# Editing a helical binder for translation initiation factor 2 subunit beta

The target is the beta subunit of translation initiation factor 2 from the archaeon Methanocella, or possibly one domain of it. The site has two main parts: a helix at the start of the chain, with the stretch that follows it, and a pair of cysteine-bearing loops near the other end.

Target sequence: MDYDSLLNRGKAELPKSVKSKARFEVPAARVRLEGKKTVIENFGDICDRLNRDPDTVAKYLLREIGTAGTRTDGRITLTGVFSSEQIDAAVHQFVDAYVMCNVCHLPDTRMVKEKRTTTLVCEACGARYPVKTIR

Starting binder, 80 residues long: QEEEEHYLLAQDLYRDFMKEAKPYRGTPEYRYFRDLARAEFRKFISSSRSRRVIRYFLEKLFKLKEEFARAIRRRRRRRQ

Predicted structure:
């Protein structure tokens, strides 16, 4: 089968929903200020895109920014006023450390938590390595 | 570039196969085909992004997909 035929077969077989997710992109945080608090309106969508438990992502975010927060209906409300740039930076740091495989650079990973250790397991290439436990 | 786009398409097709296979975790068929696919994928990501490398990988991937589908159909018939 020639090269172009293989590519065309691949394009035809790839589901449209998977095609829209072909490149891993993290949604930008949608930030709304509510008095002296910061609401991330699309927090649930961010976590879904990362394929990560919202409690885990929230725990990291709150510690990285250095504040407290409450989750409600796919939103998270942070104590204090923070820019979308600060929030996006913290999310990208989480992605680099806990979502992207350091061997194949694909996001098809999961965190395996044990008593005192956390291992990142890549479903695409099979790599396994320790990552810092989120406390 | 054209080769970069083709490389990314090959990655997407591989990821799609692995996601389609995931519901069969715990079966010998899953483990066998997962390990074969991963071996080919690791070769692919460690090689140049040339048309020849992309062609070889796509040919292997499509063959593995067909064999996996056939193996799963045989498993389902045994359970009926």
């Amino acid at each position: 089968m020639d090269y172009d035929s293989l590519l065309n077969r691949g394009k035809a077989e790839l589901p449209k929903s998977v095609k829209s997710k072909a490149r891993f992109e993290v949604p930008a945080a949608r930030v709304r200020l509510e008095g002296k608090k910061t609401v991330i309106e699309n927090f649930g969508d961010i976590c879904d895109r990362l394929n990560r438990d919202p409690d885990t992502v929230a725990k990291y975010l709150l510690r990285e920014i250095g504040t407290a927060g409450t989750r409600t209906d796919g939103r998270i409300t942070l104590t204090g006023v923070f820019s979308s740039e600060q929030i996006d930076a913290a999310v990208h740091q989480f992605v680099d450390a806990y979502v992207m495989c350091n061997v194949c650079h694909l996001p098809d990973t999961r965190m395996v938590k044990e008593k005192r250790t956390t291992t990142l397991v890549c479903e695409a290439c099979g790599a396994r390595y320790p990552v810092k436990t989120i406390r | 570039q054209e080769e970069e786009e083709h490389y990314l398409l090959a990655q997407d097709l591989y990821r799609d196969f692995m996601k389609e296979a995931k519901p069969y975790r715990g079966t010998p068929e899953y483990r066998y085909f997962r390990d074969l696919a991963r071996a080919e994928f690791r070769k692919f990501i460690s090689s140049s992004r040339s048309r020849r490398v992309i062609r070889y990988f796509l040919e292997k991937l499509f063959k593995l997909k067909e064999e996996f589908a056939r193996a799963i159909r045989r498993r389902r018939r045994r359970r009926q």

The binder's first and third helices meet the target helix, around Y3 to E13. Its first and second helices meet the target loops, at C104 to D108 and E123 to C125. All structures and binding effects described here are computed, not measured. Each trial edits the parent sequence, meaning the best design so far, and edits carry forward only when the trial improves on it.

## The rim of the site and the cysteine loops

Trial 1 changes Y to W at position 30, where the binder's second helix only grazes target E123. Swapping in W is predicted to leave binding about as strong as before. W30 makes no lasting contact, so the larger ring probably has little to work with here.

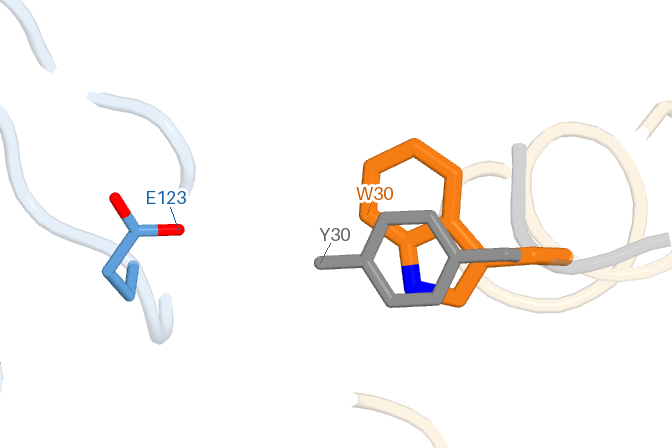
Y to W at position 30 near target E123, with the old side chain gray, the new one orange and the target residue blue. The close-ups each come from a single predicted structure, whose polar contacts are dashed; the text goes by what most predictions agree on, which may be fewer bonds.

Trial 2 changes H to S at position 6 in the first helix, where H6 hydrogen-bonds to target Y3 and rests against Y3 and L7. In the modelled complex, the variant binds about as favorably as the parent sequence. S6 keeps the hydrogen bond and the contact with target L7, which suggests that the ring is dispensable.

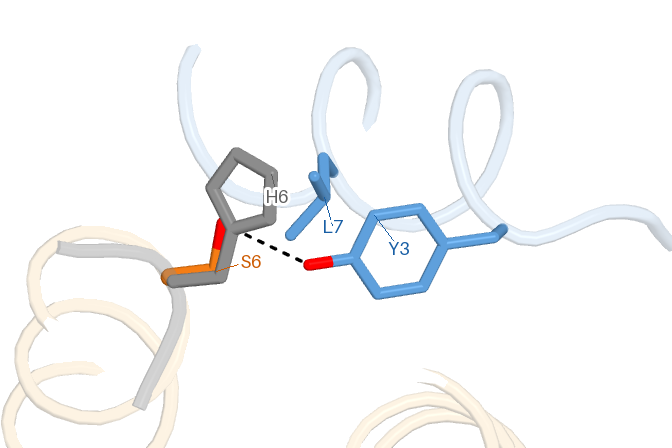
H to S at position 6, with target Y3 and L7.

Trial 3 changes F to S at position 41 in the second helix. The F41 ring lies against target C104, L106, A124 and C125. With this edit, the binder is predicted to hold the target far less firmly. The variant cannot be placed reliably, so its contacts are unknown. A small polar side chain probably cannot replace a hydrophobic ring that spans both loops.

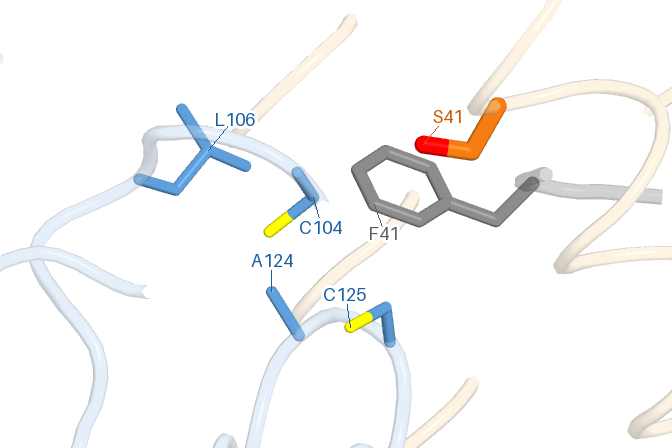
F to S at position 41, with target C104, L106, A124 and C125.

## From the target helix across to the loops

Trial 4 combines D to Y at position 16 with E to D at position 59. Binder D16 touches target L14 and P15, while E59, in the third helix, touches target L6. In terms of predicted binding, the pair makes the binder superior to the parent sequence, and both edits carry forward. Y16 meets the same two residues, whereas D59 only brushes target M1 and L6. A ring plausibly suits leucine and proline better than a carboxylate does, although neither edit is tested alone.

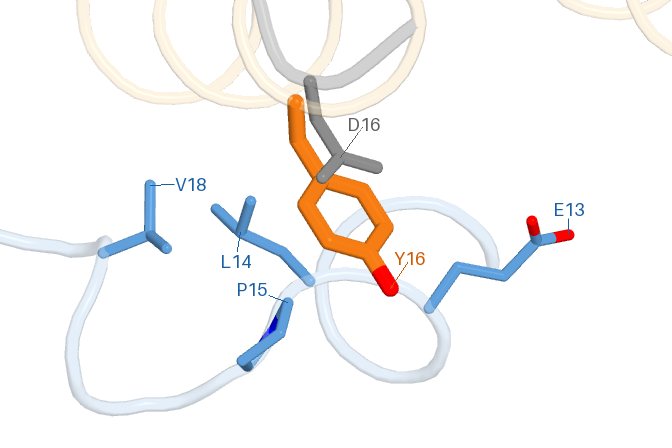
D to Y at position 16, with target E13, L14, P15 and V18.

Trial 5 changes F to G at position 41, whose ring now touches target L106, A124 and C125. Swapping in G is expected to give a weaker binder. G41 has no stable contact with the target. As with serine, the likely cost is the loss of hydrophobic packing across the loops, and glycine may also loosen the helix.

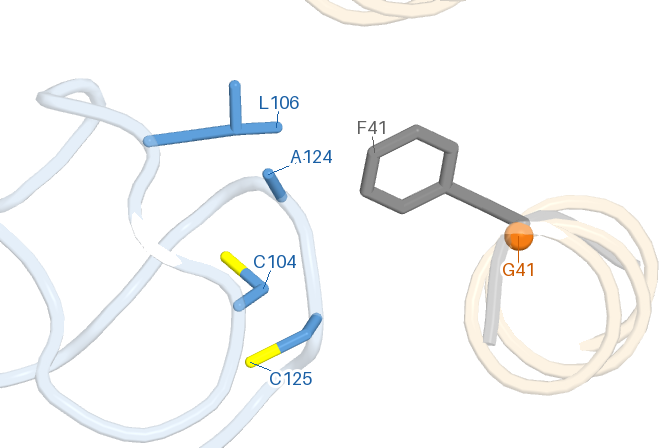
F to G at position 41, with target C104, L106, A124 and C125.

Trial 6 makes two edits in the first helix, D to T at position 12 and R to Y at position 15. Binder D12 touches target L14 and forms a salt bridge with target R23, while binder R15 touches target L106 and pairs with target D108. In the computed complex, the variant binds far less favorably than the parent sequence. T12 keeps both neighbors, now hydrogen-bonding to target R23, and Y15 lies against target L106 and P107. Both salt bridges are gone, a plausible cause, but the two effects cannot be separated.

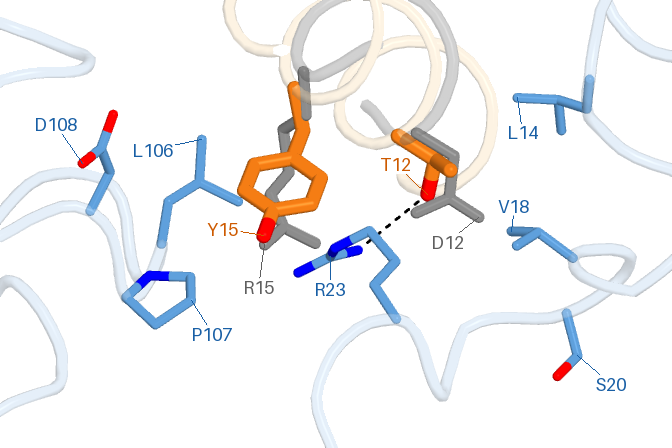
D to T at position 12 and R to Y at position 15, with target residues including L14, R23, L106 and D108.

Trial 7 changes Q to I at position 11, where the first helix hydrogen-bonds to target R23 and touches target L106. With I11, the binder is predicted to hold the target more firmly, and the edit joins the parent sequence. I11 keeps only the L106 contact. Elsewhere, binder F41 regains target C104, and binder D12 loses its salt bridge to target R23. A branched hydrophobic side chain may suit the neighboring leucine well enough to outweigh the lost polar contacts.

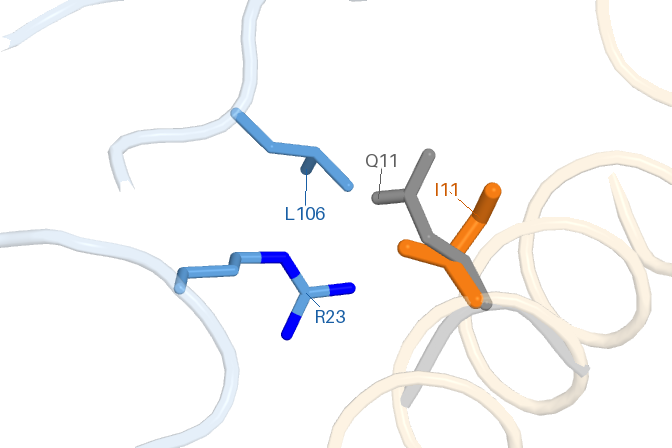
Q to I at position 11, with target R23 and L106.

Trial 8 pairs R to M at position 15 with L to K at position 58. Binder R15 lies along target L106 and P107 and forms its salt bridge to D108, while L58, in the third helix, rests on target L6 and L7. For binding, the prediction makes this variant far inferior to the parent sequence. No dependable arrangement of the complex emerges. Removing a charge pair could be costly, as could pushing a charge against two leucines.

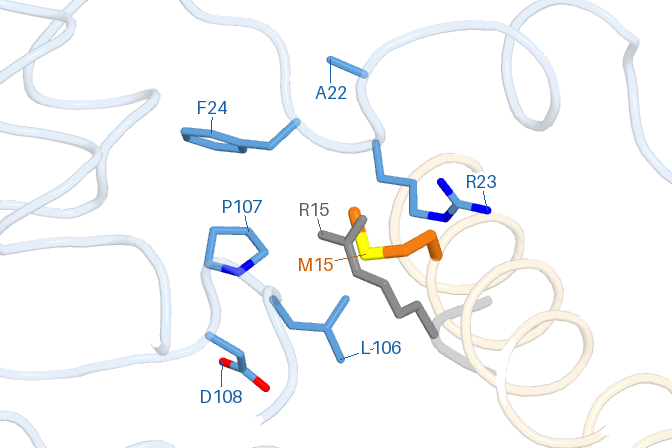
R to M at position 15, with target residues including A22, L106, P107 and D108.

Trial 9 combines K to N at position 22 with R to Y at position 38. Binder K22 has no regular partner. R38, in the second helix, touches target E123, C125 and G126, engaging E123 through both a salt bridge and a backbone hydrogen bond. Swapping in the pair is predicted to leave a much weaker binder. N22 stays unengaged, and Y38 lies along target E123 to G126 with neither polar link. The missing backbone bond or the ring's bulk may be responsible, though position 22 could contribute.

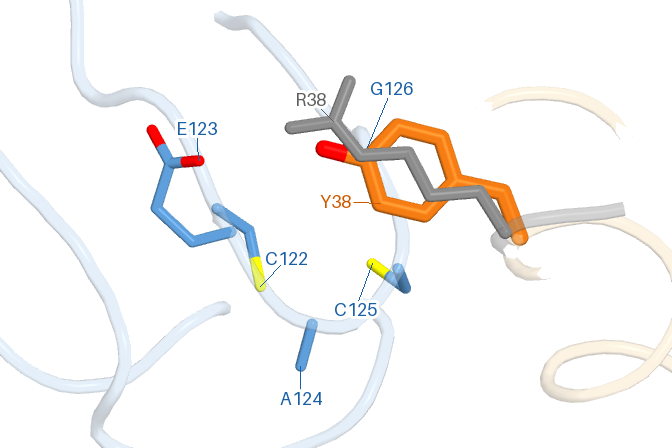
R to Y at position 38, with target C122 through G126.

## Along the target helix and its flanks

Trial 10 changes D to E at position 12 and F to Y at position 62. Binder D12 now touches target A22, and F62, in the third helix, meets target L6, R9 and E13. In the modelled complex, the variant binds about as favorably as the parent sequence. E12 skims target L14 and V18. Y62 still touches target L6 and R9 and adds hydrogen bonds to the target backbone at L6 and G10. Those bonds may only repay the cost of taking a hydroxyl out of water.

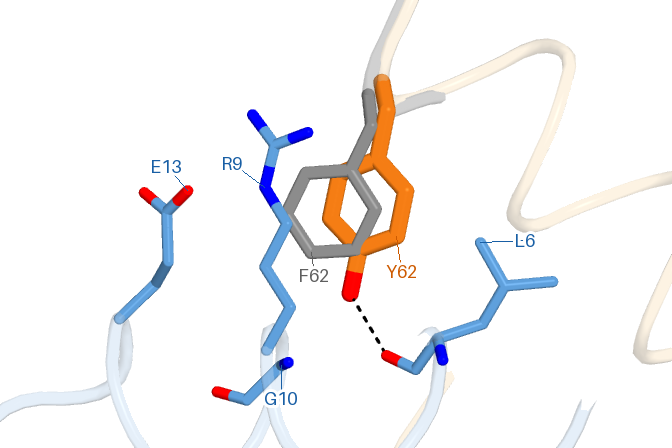
F to Y at position 62, with target L6, R9, G10 and E13.

Trial 11 makes I to N at position 45 and E to N at position 66. Binder I45 touches target C104, and binder E66 forms a salt bridge with target R9. With both edits, the binder is expected to hold the target about as firmly. N45 hydrogen-bonds to the backbone of target C104, perhaps making up for lost packing. N66 hardly reaches target R9, hinting that this salt bridge adds little.

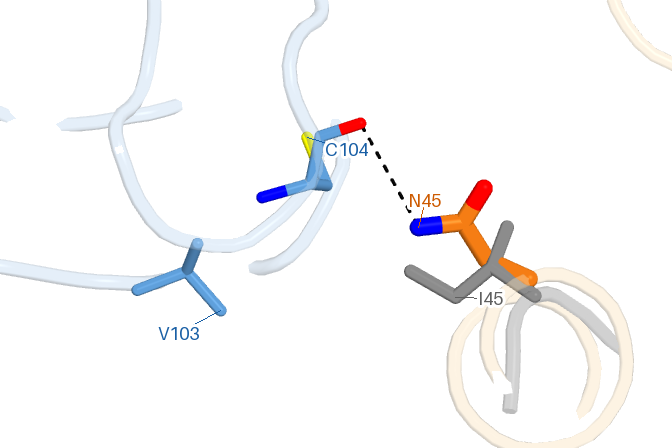
I to N at position 45, with target V103 and C104.

Trial 12 combines E to R at position 20 with R to K at position 55. Binder E20 has no lasting target contact, while R55, in the third helix, hydrogen-bonds to the backbone of target M1 and touches target Y3. In predicted binding, the variant is roughly on par with the parent sequence. R20 also finds no partner, and K55 trades the hydrogen bond for contact with target D2 while keeping Y3, apparently an even exchange.

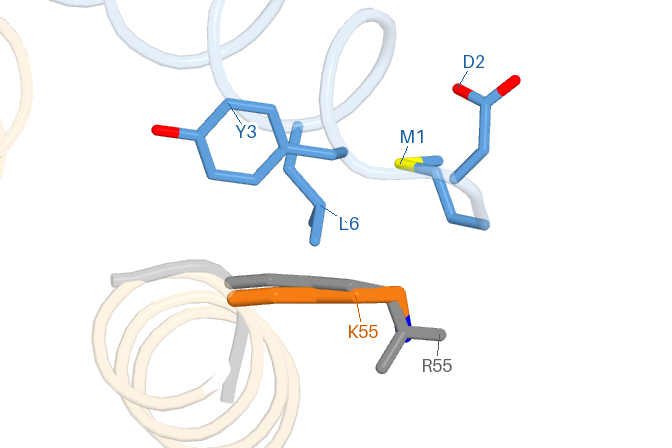
R to K at position 55, with target M1, D2, Y3 and L6.

Trial 13 makes R to K at position 55 alone, again replacing the arginine that meets target M1 and Y3. Swapping in K is predicted to leave an about equally good binder. K55 again lies against target D2 and Y3, so the hydrogen bond to the tip of the target chain seems to matter little.

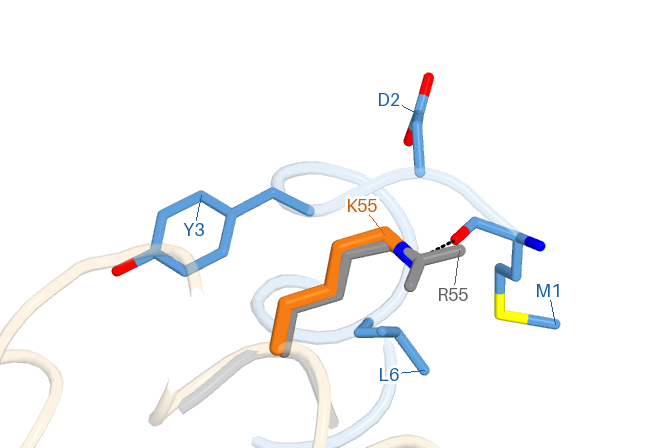
R to K at position 55, beside target M1, D2, Y3 and L6.

Trial 14 pairs H to D at position 6 with R to K at position 55. Both old residues touch target Y3, with H6 also reaching target L7 and R55 target M1. In the computed complex, the variant binds about as favorably as the parent sequence. D6 preserves histidine's contacts, while K55 touches only target D2. Histidine, serine and aspartate all hydrogen-bond to target Y3, which may explain the tolerance at position 6.

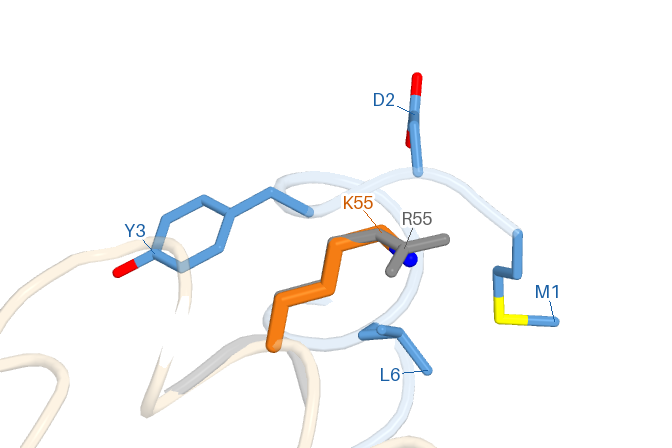
R to K at position 55, shown with target M1, D2, Y3 and L6.

## The loop backbone and the middle of the target helix

Trial 15 changes Y to F at position 14 and F to Y at position 62. Binder Y14 touches target A124 and hydrogen-bonds to its backbone, and F62 meets target L6, R9 and E13. With these edits, the binder is predicted to hold the target less firmly. F14 still touches A124 but cannot make the bond, while Y62 repeats its contacts from trial 10. Since Y62 is tolerated there, the missing hydroxyl at position 14 is the likelier cause, though it is not tested alone.

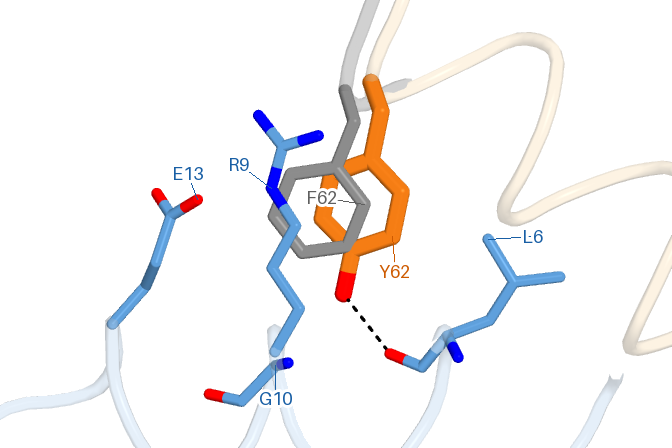
F to Y at position 62, beside target L6, R9, G10 and E13.

Trial 16 changes E to S at position 66, the third helix's salt-bridge partner for target R9. In terms of binding, the variant is expected to be about level with the parent sequence. S66 scarcely reaches R9, and binder K19 gains a salt bridge to target D108. As in trial 11, the charge at position 66 looks dispensable, perhaps because water competes for it.

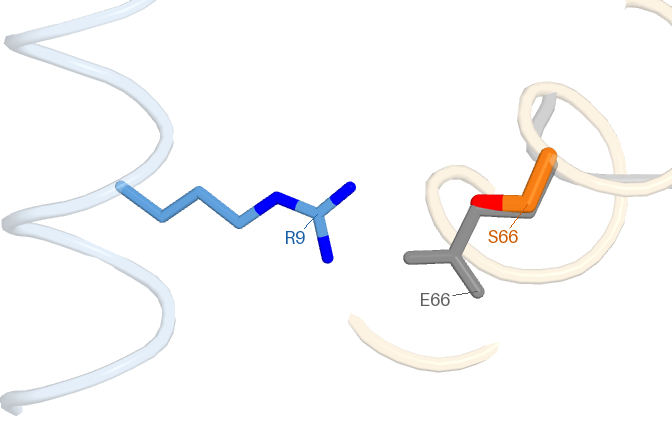
E to S at position 66, with target R9.

Trial 17 combines I to L at position 11 with F to W at position 62. Binder I11 rests on target L106, and F62 on target L6, R9 and E13. Swapping in both is predicted to leave a weaker binder. L11 loses steady contact with the target, whereas W62 keeps the same neighbors. Leucine's different branching may fit poorly beside target L106, although a cost from the larger ring cannot be excluded.

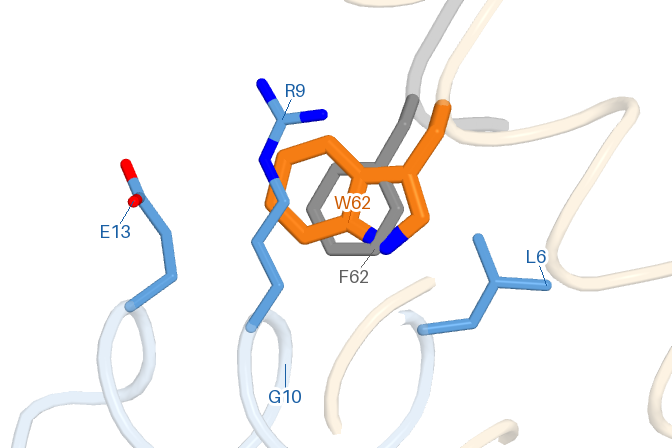
F to W at position 62, with target L6, R9, G10 and E13.

Trial 18 changes Y to H at position 14 and R to Q at position 38. Binder Y14 hydrogen-bonds to the target backbone at A124. R38 does so at target E123, forms a salt bridge with that residue and also touches target C125 and G126. In the modelled complex, the variant binds more favorably than the parent sequence, and both edits are kept. H14 and Q38 preserve both backbone bonds, and Q38 still touches C125 and G126 without the salt bridge. Smaller side chains may make these bonds more comfortably, but the contacts neither explain the gain nor assign it to one edit.

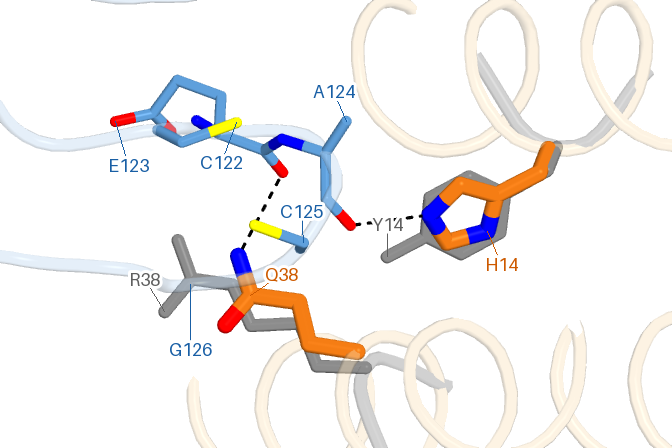
Y to H at position 14 and R to Q at position 38, with target C122 through G126.

## The whole interface

The best design comes from trial 18 and is predicted to bind far better than the starting binder. It carries Q to I at position 11, Y to H at position 14, D to Y at position 16, R to Q at position 38 and E to D at position 59.

Final sequence: QEEEEHYLLAIDLHRYFMKEAKPYRGTPEYRYFRDLAQAEFRKFISSSRSRRVIRYFLDKLFKLKEEFARAIRRRRRRRQ

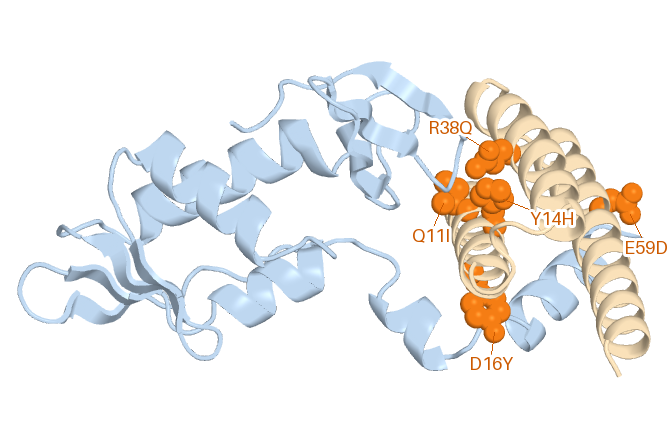
The final complex, with the target pale blue, the binder pale orange and the side chains that differ from the start as orange spheres.

At the target's cysteine loops, the predictions favor a large hydrophobic side chain, F, at binder position 41, and I at position 11 against target L106. Paired edits also point to hydrogen-bond donors at positions 14 and 38 that reach the target backbone, and to R at position 15 opposite target D108.

Along the target helix, the favored design places Y16 against target L14, P15 and V18, and L58 and F62 against target L6, though this evidence also comes from paired edits. Binder positions 6, 30, 55 and 66 accept the replacements tried with little predicted change.

Above all, the predictions argue against shrinking position 41. More tentatively, they disfavor removing the charge at position 15, adding one at position 58, or using side chains at positions 14 and 38 that touch the target loop without hydrogen-bonding to its backbone.